A tyrosine sits midway along a short, accessible strand of the target, a siderophore-interacting protein from Acetobacteraceae. It has a serine on one side, a leucine on the other, and a run of prolines just beyond. The binder set against this site is a miniprotein of 72 residues.

Target sequence: MRRIVVSQIVPLSTRMRRIVFTGADLHDFVAPGADDHVRLFFPSPGQAGPVLPRLVPRGKPDGHAPDGHEPDGEPVVARDYTPRRFDPASGELTIDFVLHDSGPAACWARHAVSGLWLGMGGPAASYLPPPICTAHLLIGDDTALPAIARMVEGYPVDHAITVLLATEETPKTYPLRRHGALTVHRYAPSKDGADLIAAIEALTLPPLSELHVWIAGEIDIVRHLRSHLIQKKAVPRDRIRAAGYWRAGKTGGGSHMEIGAALAPDA

Starting binder: SLDAVVELILRMLQFDVRRDRKIIVRRPGRVILIVIRPDPLDDRFYRVPVRVITDRAGALFIKHDLYRVRRQ

Predicted structure:
């Protein structure tokens, strides 16, 4: 468990806010996978600092639930986020926040100021694509942008990258920086992902033996895209990494985003 | 090659042959790499900072900071 302190806040757009964190506990931080997650622990409204889960010695649980509640205490508010960038020389960790909903994490990020602090755990696991894959198809929404940006920046310059985004962010508000081959297609967000499906249909895919596909965003759209690639484009399942980062609400009038909840990837 | 992937992971971990140990288990369609290093805070223990598993396509799944083992 690390304590991290807000050092700088950069409004990227009305929908996304960049926050830079520091702290001595970041001295050994590493996140080798572009889609790694850290778990952030937030204060509830009216609290001076976050409520942290009760620490249990390894191998001997004390019977308390680590999943968000302490007995007789305030609830633990935790959400998963992508570490957008870590600079080991300065000890600075950058995390980009999507501001779409009224959840406690988005509310905290909307009103955060320098000097506030969060608890942080992880990353517990990392994924690196198969080394034989030299062509990448990256598909996502705003919640996937930080991971996609890390892939675009960090994959070998001689790899080919195609990005399909359901986002209102622009190259001005959220640039994707790369010296190598990069093609980016942007579409307005929708509930059914129809523009993303049509984009996949219009693509000429690289040889499947070299293709890596990465998909993240709203879980129902992610499932639809994955199914389409397998069934209609014959992409092997082991070349696709797909994850739901949030689930849209059922009310029909608006989407409720629970950003960064790490679910086990679909098999 | 798989050897190139193992070397990449060891470099990412700053593997030191004088300090650290590695275990490689090769199975059909996958490889398991385990790194063992001294605990920096308590020299009575080793840490297992990573366990890496490849799948049939060669993707790498890395588990971090798994557990601590008493030296014996």
């Amino acid at each position: 468990m690390r304590r991290i302190v807000v050092s700088q806040i950069v409004p990227l757009s009305t929908r996304m806010r960049r926050i830079v964190f520091t702290g001595a506990d970041l001295h050994d931080f590493v996140a080798p996978g572009a889609d790694d997650h850290v778990r952030l622990f937030f204060p509830s409204p009216g609290q001076a600092g976050p409520v942290l889960p009760r620490l249990v010695p390894r191998g001997k649980p004390d019977g308390h639930a680590p999943d968000g509640h302490e007995p007789d205490g305030e609830p633990v508010v935790a959400r998963d986020y992508t570490p957008r960038r870590f600079d080991p020389a300065s000890g600075e960790l950058t995390i980009d926040f999507v501001l779409h909903d009224s959840g406690p994490a988005a509310c905290w990020a909307r009103h955060a100021v320098s000097g506030l602090w969060l608890g942080m755990g992880g990353p517990a696991a990392s994924y690196l694509p198969p080394p034989i894959c030299t062509a990448h198809l990256l598909i996502g929404d705003d919640t996937a942008l930080p991971a996609i940006a890390r892939m675009v920046e960090g994959y070998p310059v001689d790899h080919a990258i195609t990005v399909l985004l359901a986002t209102e962010e622009t190259p001005k508000t959220y640039p994707l920086r790369r010296h190598g081959a990069l093609t980016v297609h942007r579409y307005a967000p929708s509930k059914d992902g129809a523009d993303l499906i049509a984009a996949i249909e219009a693509l000429t895919l690289p040889p499947l033996s070299e293709l890596h596909v990465w998909i993240a965003g709203e879980i129902d759209i992610v499932r639809h895209l994955r199914s389409h690639l397998i069934q209609k484009k014959a992409v092997p399942r082991d070349r696709i990494r797909a994850a739901g980062y949030w689930r849209a609400g059922k009310t029909g009038g608006g989407s409720h985003m629970e950003i960064g909840a790490a679910l086990a990837p679909d098999a | 090659s798989l050897d190139a992937v193992v070397e990449l992971i060891l470099r990412m971990l700053q593997f030191d042959v004088r300090r650290d140990r590695k275990i490689i288990v090769r199975r059909p369609g996958r490889v398991i790499l385990i790194v063992i290093r001294p605990d920096p805070l308590d020299d009575r223990f080793y840490r297992v900072p990573v366990r890496v598993i490849t799948d049939r396509a060669g993707a790498l799944f890395i588990k971090h900071d798994l557990y601590r083992v008493r030296r014996q």

The structures described here are predictions, and every effect on binding comes from computational assessment of the modelled interface, with nothing measured.

The starting binder lays its fourth strand alongside the target strand. Binder residues Leu60, Ile62 and His64 form backbone hydrogen bonds with target residues Leu128, Ser126 and Ala124, respectively, while the binder's Ala59 and Phe61 lie against the tyrosine, Tyr127. From the binder's first helix, Val5 and Met12 reach the target's Pro131 and Pro32. Each mutant is made from the best design so far, the incumbent, and is compared with it.

The first mutation is alanine 59 to isoleucine, at a strand position where the binder's methyl group rests against the target's Tyr127 and Pro130. The mutant ranks lower. No reliable binding arrangement emerges, so the isoleucine's contacts are unknown. A plausible inference is that the space beside the two rings is too tight for a branched side chain.

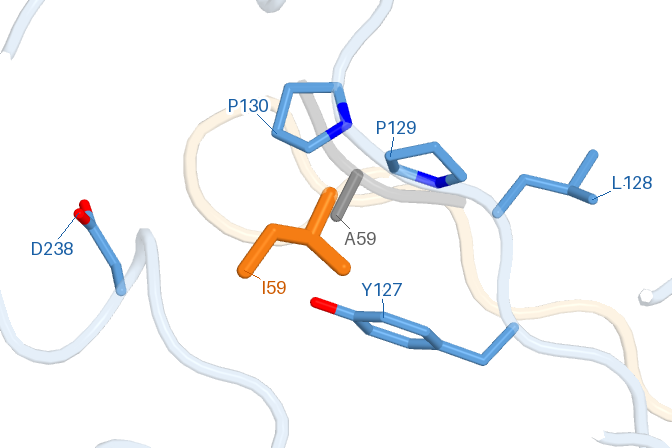
Alanine 59 to isoleucine near target Tyr127, Pro130 and Asp238, with the old side chain in gray, the new one in orange and target residues in blue. Here and below, any dashes link polar atoms that lie close in one sampled model; the text follows the consensus of the predictions, so the two can differ.

Three mutations come together next: valine 5 to isoleucine, methionine 12 to glutamate and glycine 58 to phenylalanine. The two helix residues contact the target's Pro131 and Pro32, respectively, and the loop glycine only grazes its Pro130 and Pro131. This combination ranks below the incumbent, and its placement on the target is uncertain. A charge against a nonpolar proline could be costly, as could a ring in place of glycine, but the effects cannot be separated.

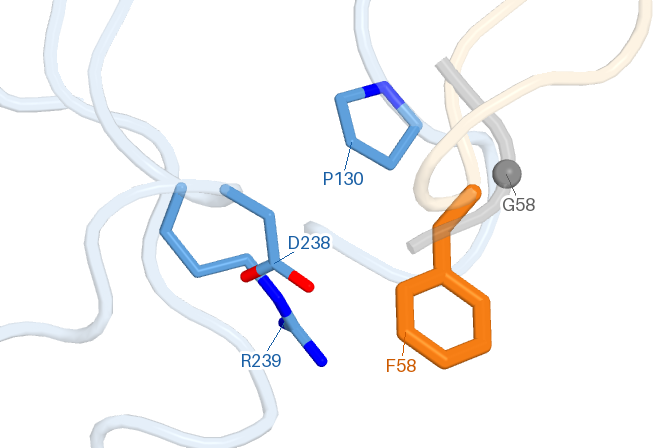
Glycine 58 to phenylalanine, with target Pro130, Asp238 and Arg239.

Histidine 64 to glutamate alters a well-connected binder residue. Besides its backbone bond, the histidine lies against the target's Pro32 and the stretch from Pro123 to Ser126, and it hydrogen-bonds to that serine. The ranking falls steeply. The prediction offers no dependable complex to inspect, but these neighbours are all uncharged, and a carboxylate among them would probably give up water without finding a compensating partner.

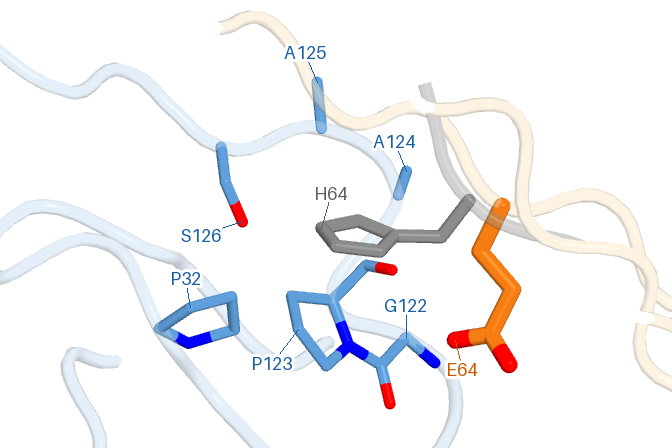
Histidine 64 to glutamate, with target Pro32 and Gly122 through Ser126.

Another mutant combines alanine 57 to tryptophan, leucine 60 to tryptophan and lysine 63 to leucine. In the incumbent, Ala57 touches the target's Asp238, Leu60 lies on its Leu128, and Lys63 just brushes its Ala124 and Ala125. The result is a lower rank, again without a trustworthy pose. Two indole rings may be more than this end of the interface can accommodate, although no single mutation can be blamed.

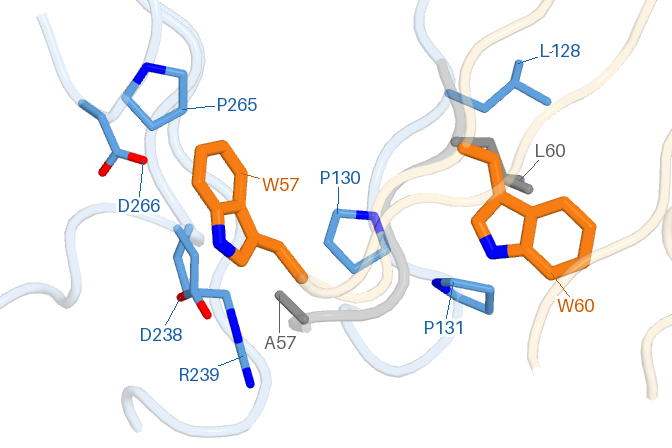
Leucine 60 to tryptophan and alanine 57 to tryptophan, with target residues including Leu128, Pro130, Pro131 and Asp238.

Glutamine 14 to glycine, leucine 41 to arginine and alanine 57 to glycine all fall in binder loops. Of the original residues only Ala57 has a steady contact, with the target's Asp238. The mutant ranks far higher and becomes the incumbent, carrying all three mutations forward.

Arg41 now forms a salt bridge with the target's Asp25. Gly57 skims the target's Pro130 and Arg239, and Gly14 still has no steady partner. The binder also shifts, bringing its Val5, Leu13 and Pro40 against target Leu128, Val30 and His27, respectively. The charge pair is an attractive explanation because it fastens the binder at a point away from the paired strands, but the glycines may also help by letting the loops relax.

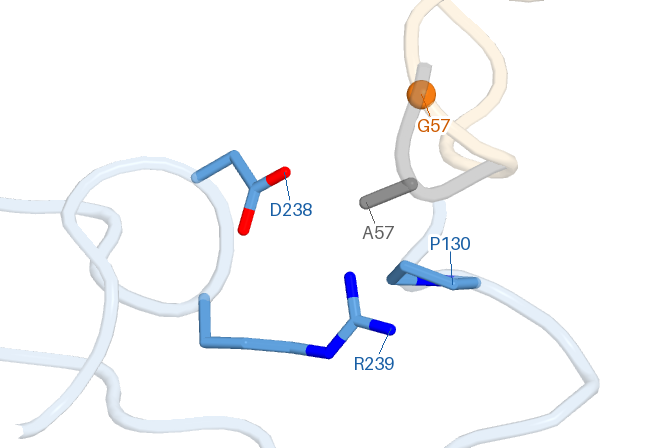
Alanine 57 to glycine, with target Pro130, Asp238 and Arg239.

On this new background come arginine 37 to methionine, arginine 41 to isoleucine and isoleucine 62 to arginine. The binder's Arg37 has only a glancing contact with target Asp28, Arg41 holds the bridge to Asp25, and Ile62 lies against Ser126. Together the mutations rank much lower and leave the binder's position unresolved. Isoleucine cannot keep the salt bridge, and arginine brings a charge into the strand contact. Either could account for the fall, and the change at 37 may contribute.

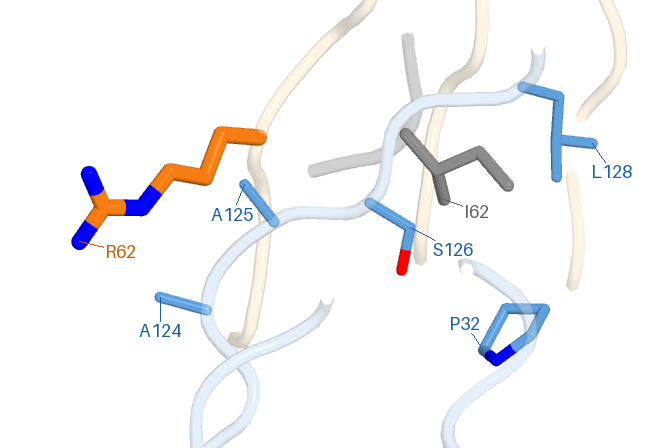
Isoleucine 62 to arginine, laid onto the earlier design's pose, with target Pro32, Ala124, Ala125, Ser126 and Leu128.

Glycine 58 to leucine gives a side chain to a binder loop residue that scarcely meets the target's Pro130 and Pro131. It ranks far below the incumbent. The leucine does settle against Pro130, so the contacts alone do not explain the loss. The loop may need a backbone conformation that glycine adopts easily, which would also fit the lower rank of the mutant containing phenylalanine here.

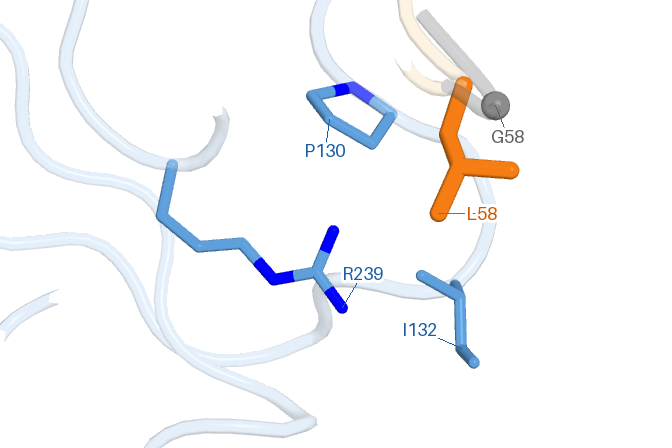
Glycine 58 to leucine, with target Pro130, Ile132 and Arg239.

Leucine 60 to glutamine replaces the binder side chain that lies on the target's Leu128 with a polar one of similar size. A lower rank follows. The backbone hydrogen bond survives, but the side-chain contact disappears, and the binder's Val5, Met12 and Leu13 lose their hold on target Leu128, Pro32 and Val30. The target leucine appears to need a hydrophobic partner, which may also help to seat the binder's helix.

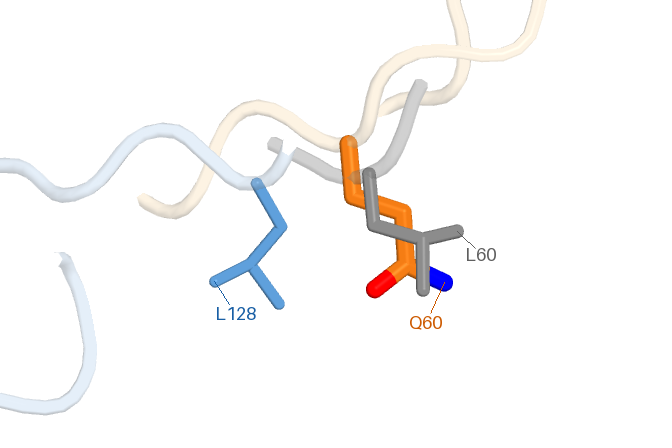
Leucine 60 to glutamine, with target Leu128.

With histidine 64 to arginine, the mutation falls on a binder residue that still touches the target's Pro32 and Pro123 through Ala125 and hydrogen-bonds to Ser126. The mutant ranks far lower. Arginine keeps its contact and backbone bond with Ala124 and reaches the backbone of target Val30, but the bond to Ser126 is gone. The binder moves, its Tyr67 meets the target's Arg58, and the same helix contacts are lost as in the preceding mutant. Taken with the glutamate result, this suggests that the position tolerates a full charge of either sign poorly.

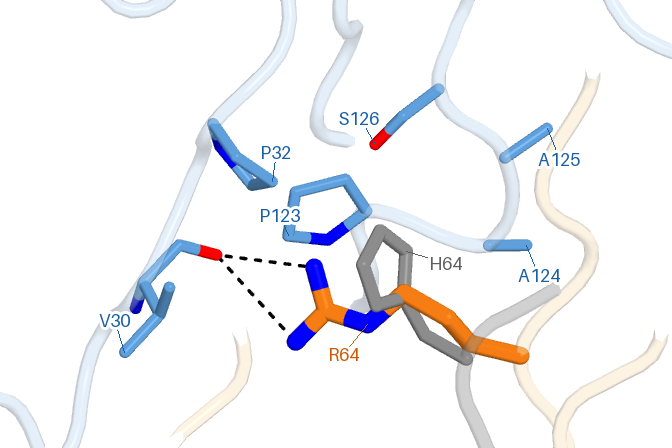
Histidine 64 to arginine, with target Val30, Pro32 and Pro123 through Ser126.

Isoleucine 62 to tyrosine puts an aromatic ring where the binder's branched side chain lies against the target's Ser126, in the middle of the paired strands. The rank drops sharply, and no convincing complex is predicted. The ring may be too large to fit while the two backbones remain within hydrogen-bonding distance.

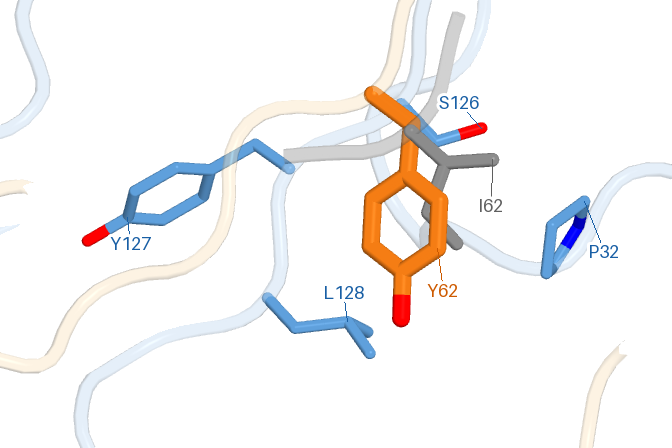
Isoleucine 62 to tyrosine, with target Pro32, Ser126, Tyr127 and Leu128.

In the binder's third strand, arginine 51 to proline removes a side chain that makes only fleeting contact with the target's Val30. The ranking is essentially unchanged, and the incumbent stays. Proline has no steady target contact. The binder's helix trades partners, with Met12 gaining target Leu128 and Leu13 gaining Pro32, while Val5 leaves Leu128 and Leu13 leaves Val30. These exchanges may roughly cancel, and the arginine seems to contribute little to the interface.

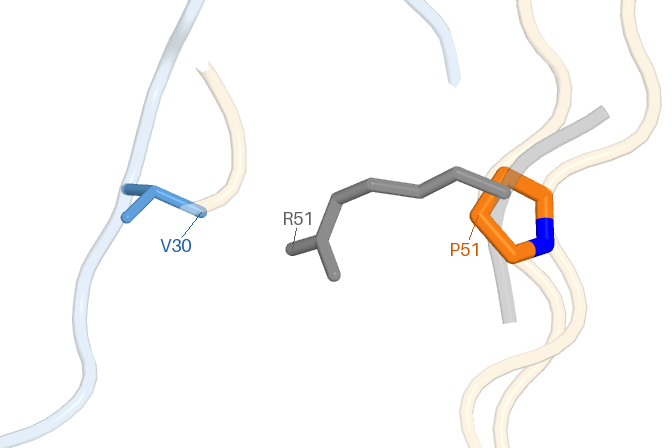
Arginine 51 to proline, with target Val30.

Isoleucine 62 to threonine keeps the branching of the binder residue that rests on target Ser126, but makes it smaller and more polar. This mutant ranks a long way below the incumbent. The backbone bond to Ser126 persists without the side-chain contact. The binder slides, its Ala59 meets the target's Pro129, and its helix loses contact with Leu128, Pro32 and Val30. Considering the tyrosine and arginine mutants as well, position 62 seems to require both the size and the nonpolar character of isoleucine.

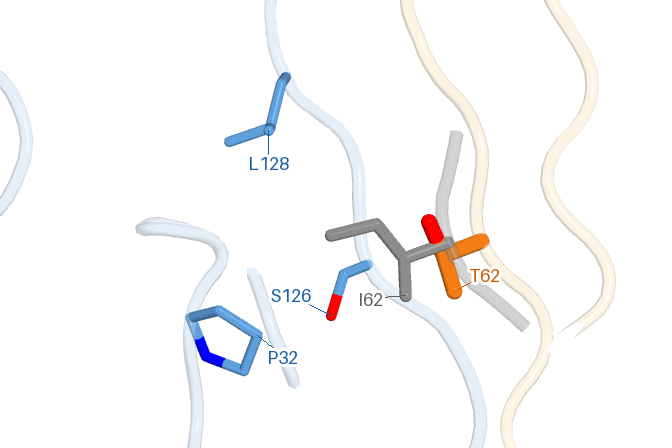
Isoleucine 62 to threonine, with target Pro32, Ser126 and Leu128.

Histidine 64 to glutamine exchanges the binder's imidazole, set among the target's Pro32 and Pro123 through Ser126, for an amide. It ranks higher, and the glutamine is carried forward. At first sight the residue does less, retaining only the backbone bond to Ala124. Elsewhere, however, the binder's Ile62 gains contact with target Pro32 and its Arg41 lies closer against Asp25. A flexible, neutral side chain may let the neighbouring surfaces close up. Glutamate has almost the same shape, so its opposite result, though on an earlier background, points to charge as the difference.

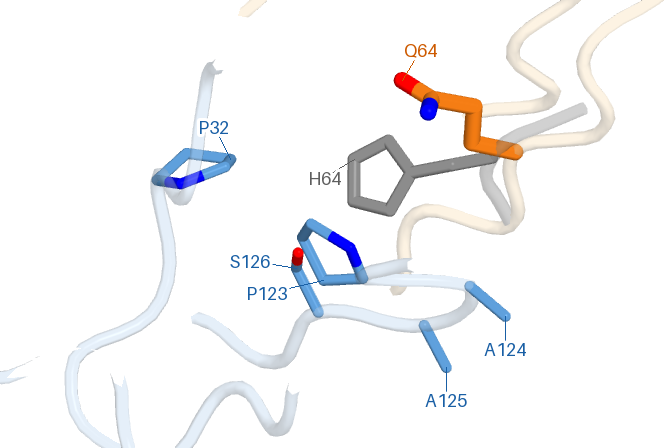
Histidine 64 to glutamine, with target Pro32 and Pro123 through Ser126.

Phenylalanine 61 to tryptophan enlarges the binder ring that lies against the target's Tyr127. Mutant and incumbent rank about level, so phenylalanine is retained. Tryptophan touches the same tyrosine and finds no additional partner, which suggests that the smaller ring already supplies the useful surface.

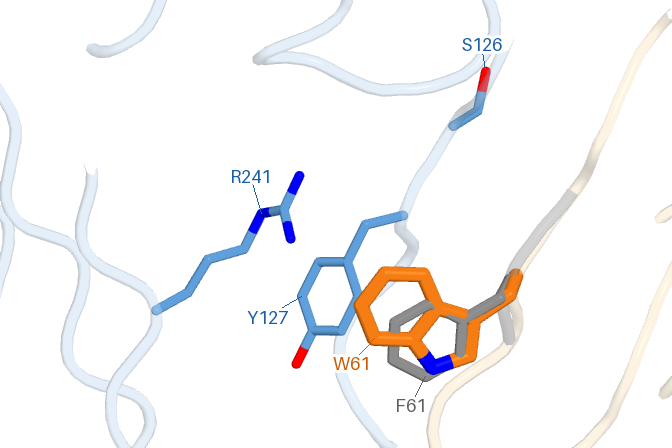
Phenylalanine 61 to tryptophan, with target Ser126, Tyr127 and Arg241.

Leucine 60 to tyrosine changes the binder residue that meets the target's Leu128 through both backbone and side chain. The mutant ranks higher and takes over as the incumbent. Tyrosine preserves both interactions and extends to target Pro131. The binder's Gln64 also gains contact with Pro123 and Ala124 and a hydrogen bond to Ser126. Aromatic faces pack well on proline, and this ring probably spans a nonpolar patch that leucine covers only partly and glutamine suits poorly. The earlier tryptophan came with other mutations, so it sets no firm limit on size.

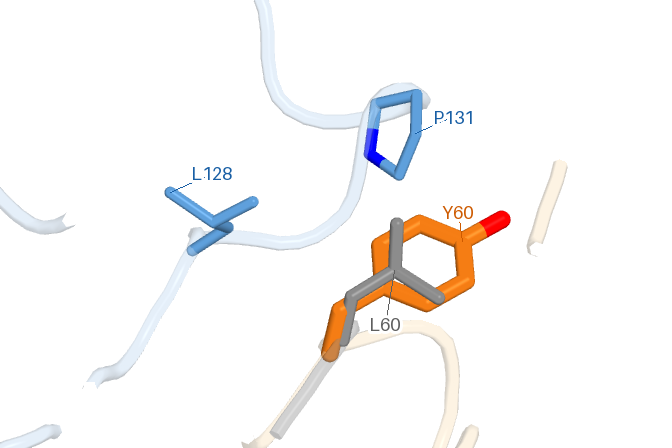
Leucine 60 to tyrosine, with target Leu128 and Pro131.

That mutant is the best design overall. It carries glutamine 14 to glycine, leucine 41 to arginine, alanine 57 to glycine, leucine 60 to tyrosine and histidine 64 to glutamine. It ranks far above the starting binder, and its interface is predicted with confidence.

Final binder: SLDAVVELILRMLGFDVRRDRKIIVRRPGRVILIVIRPDPRDDRFYRVPVRVITDRGGAYFIKQDLYRVRRQ

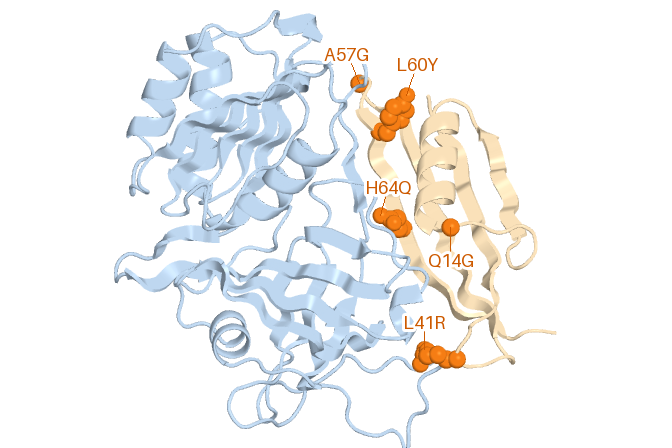
The final complex, with the target in pale blue, the binder in pale orange and the side chains that differ from the start as orange spheres.

For this target, the predictions favor a binder strand whose positions 60, 62 and 64 pair through the backbone with target Leu128, Ser126 and Ala124. The preferred side chains are tyrosine at 60, spanning Leu128 and Pro131, isoleucine at 62, against Ser126 and Pro32, and neutral glutamine at 64. Facing the target's Tyr127, they favor a small alanine at 59 and accept either phenylalanine or tryptophan at 61, with glycine retained at 58 in the preceding loop.

Around this strand, the best model lays the nonpolar binder residues Val5, Met12 and Leu13 over the target's Leu128, Val30 and Pro32. The binder's Arg41 and Arg47 bridge to target Asp25 and Asp28, and its Arg37 bonds to the backbone of His27, although none of these helix or arginine positions is tested alone. The predictions weigh against added bulk at 58 or 59, a polar amide at 60, a larger or more polar residue at 62, and a charge of either sign at 64.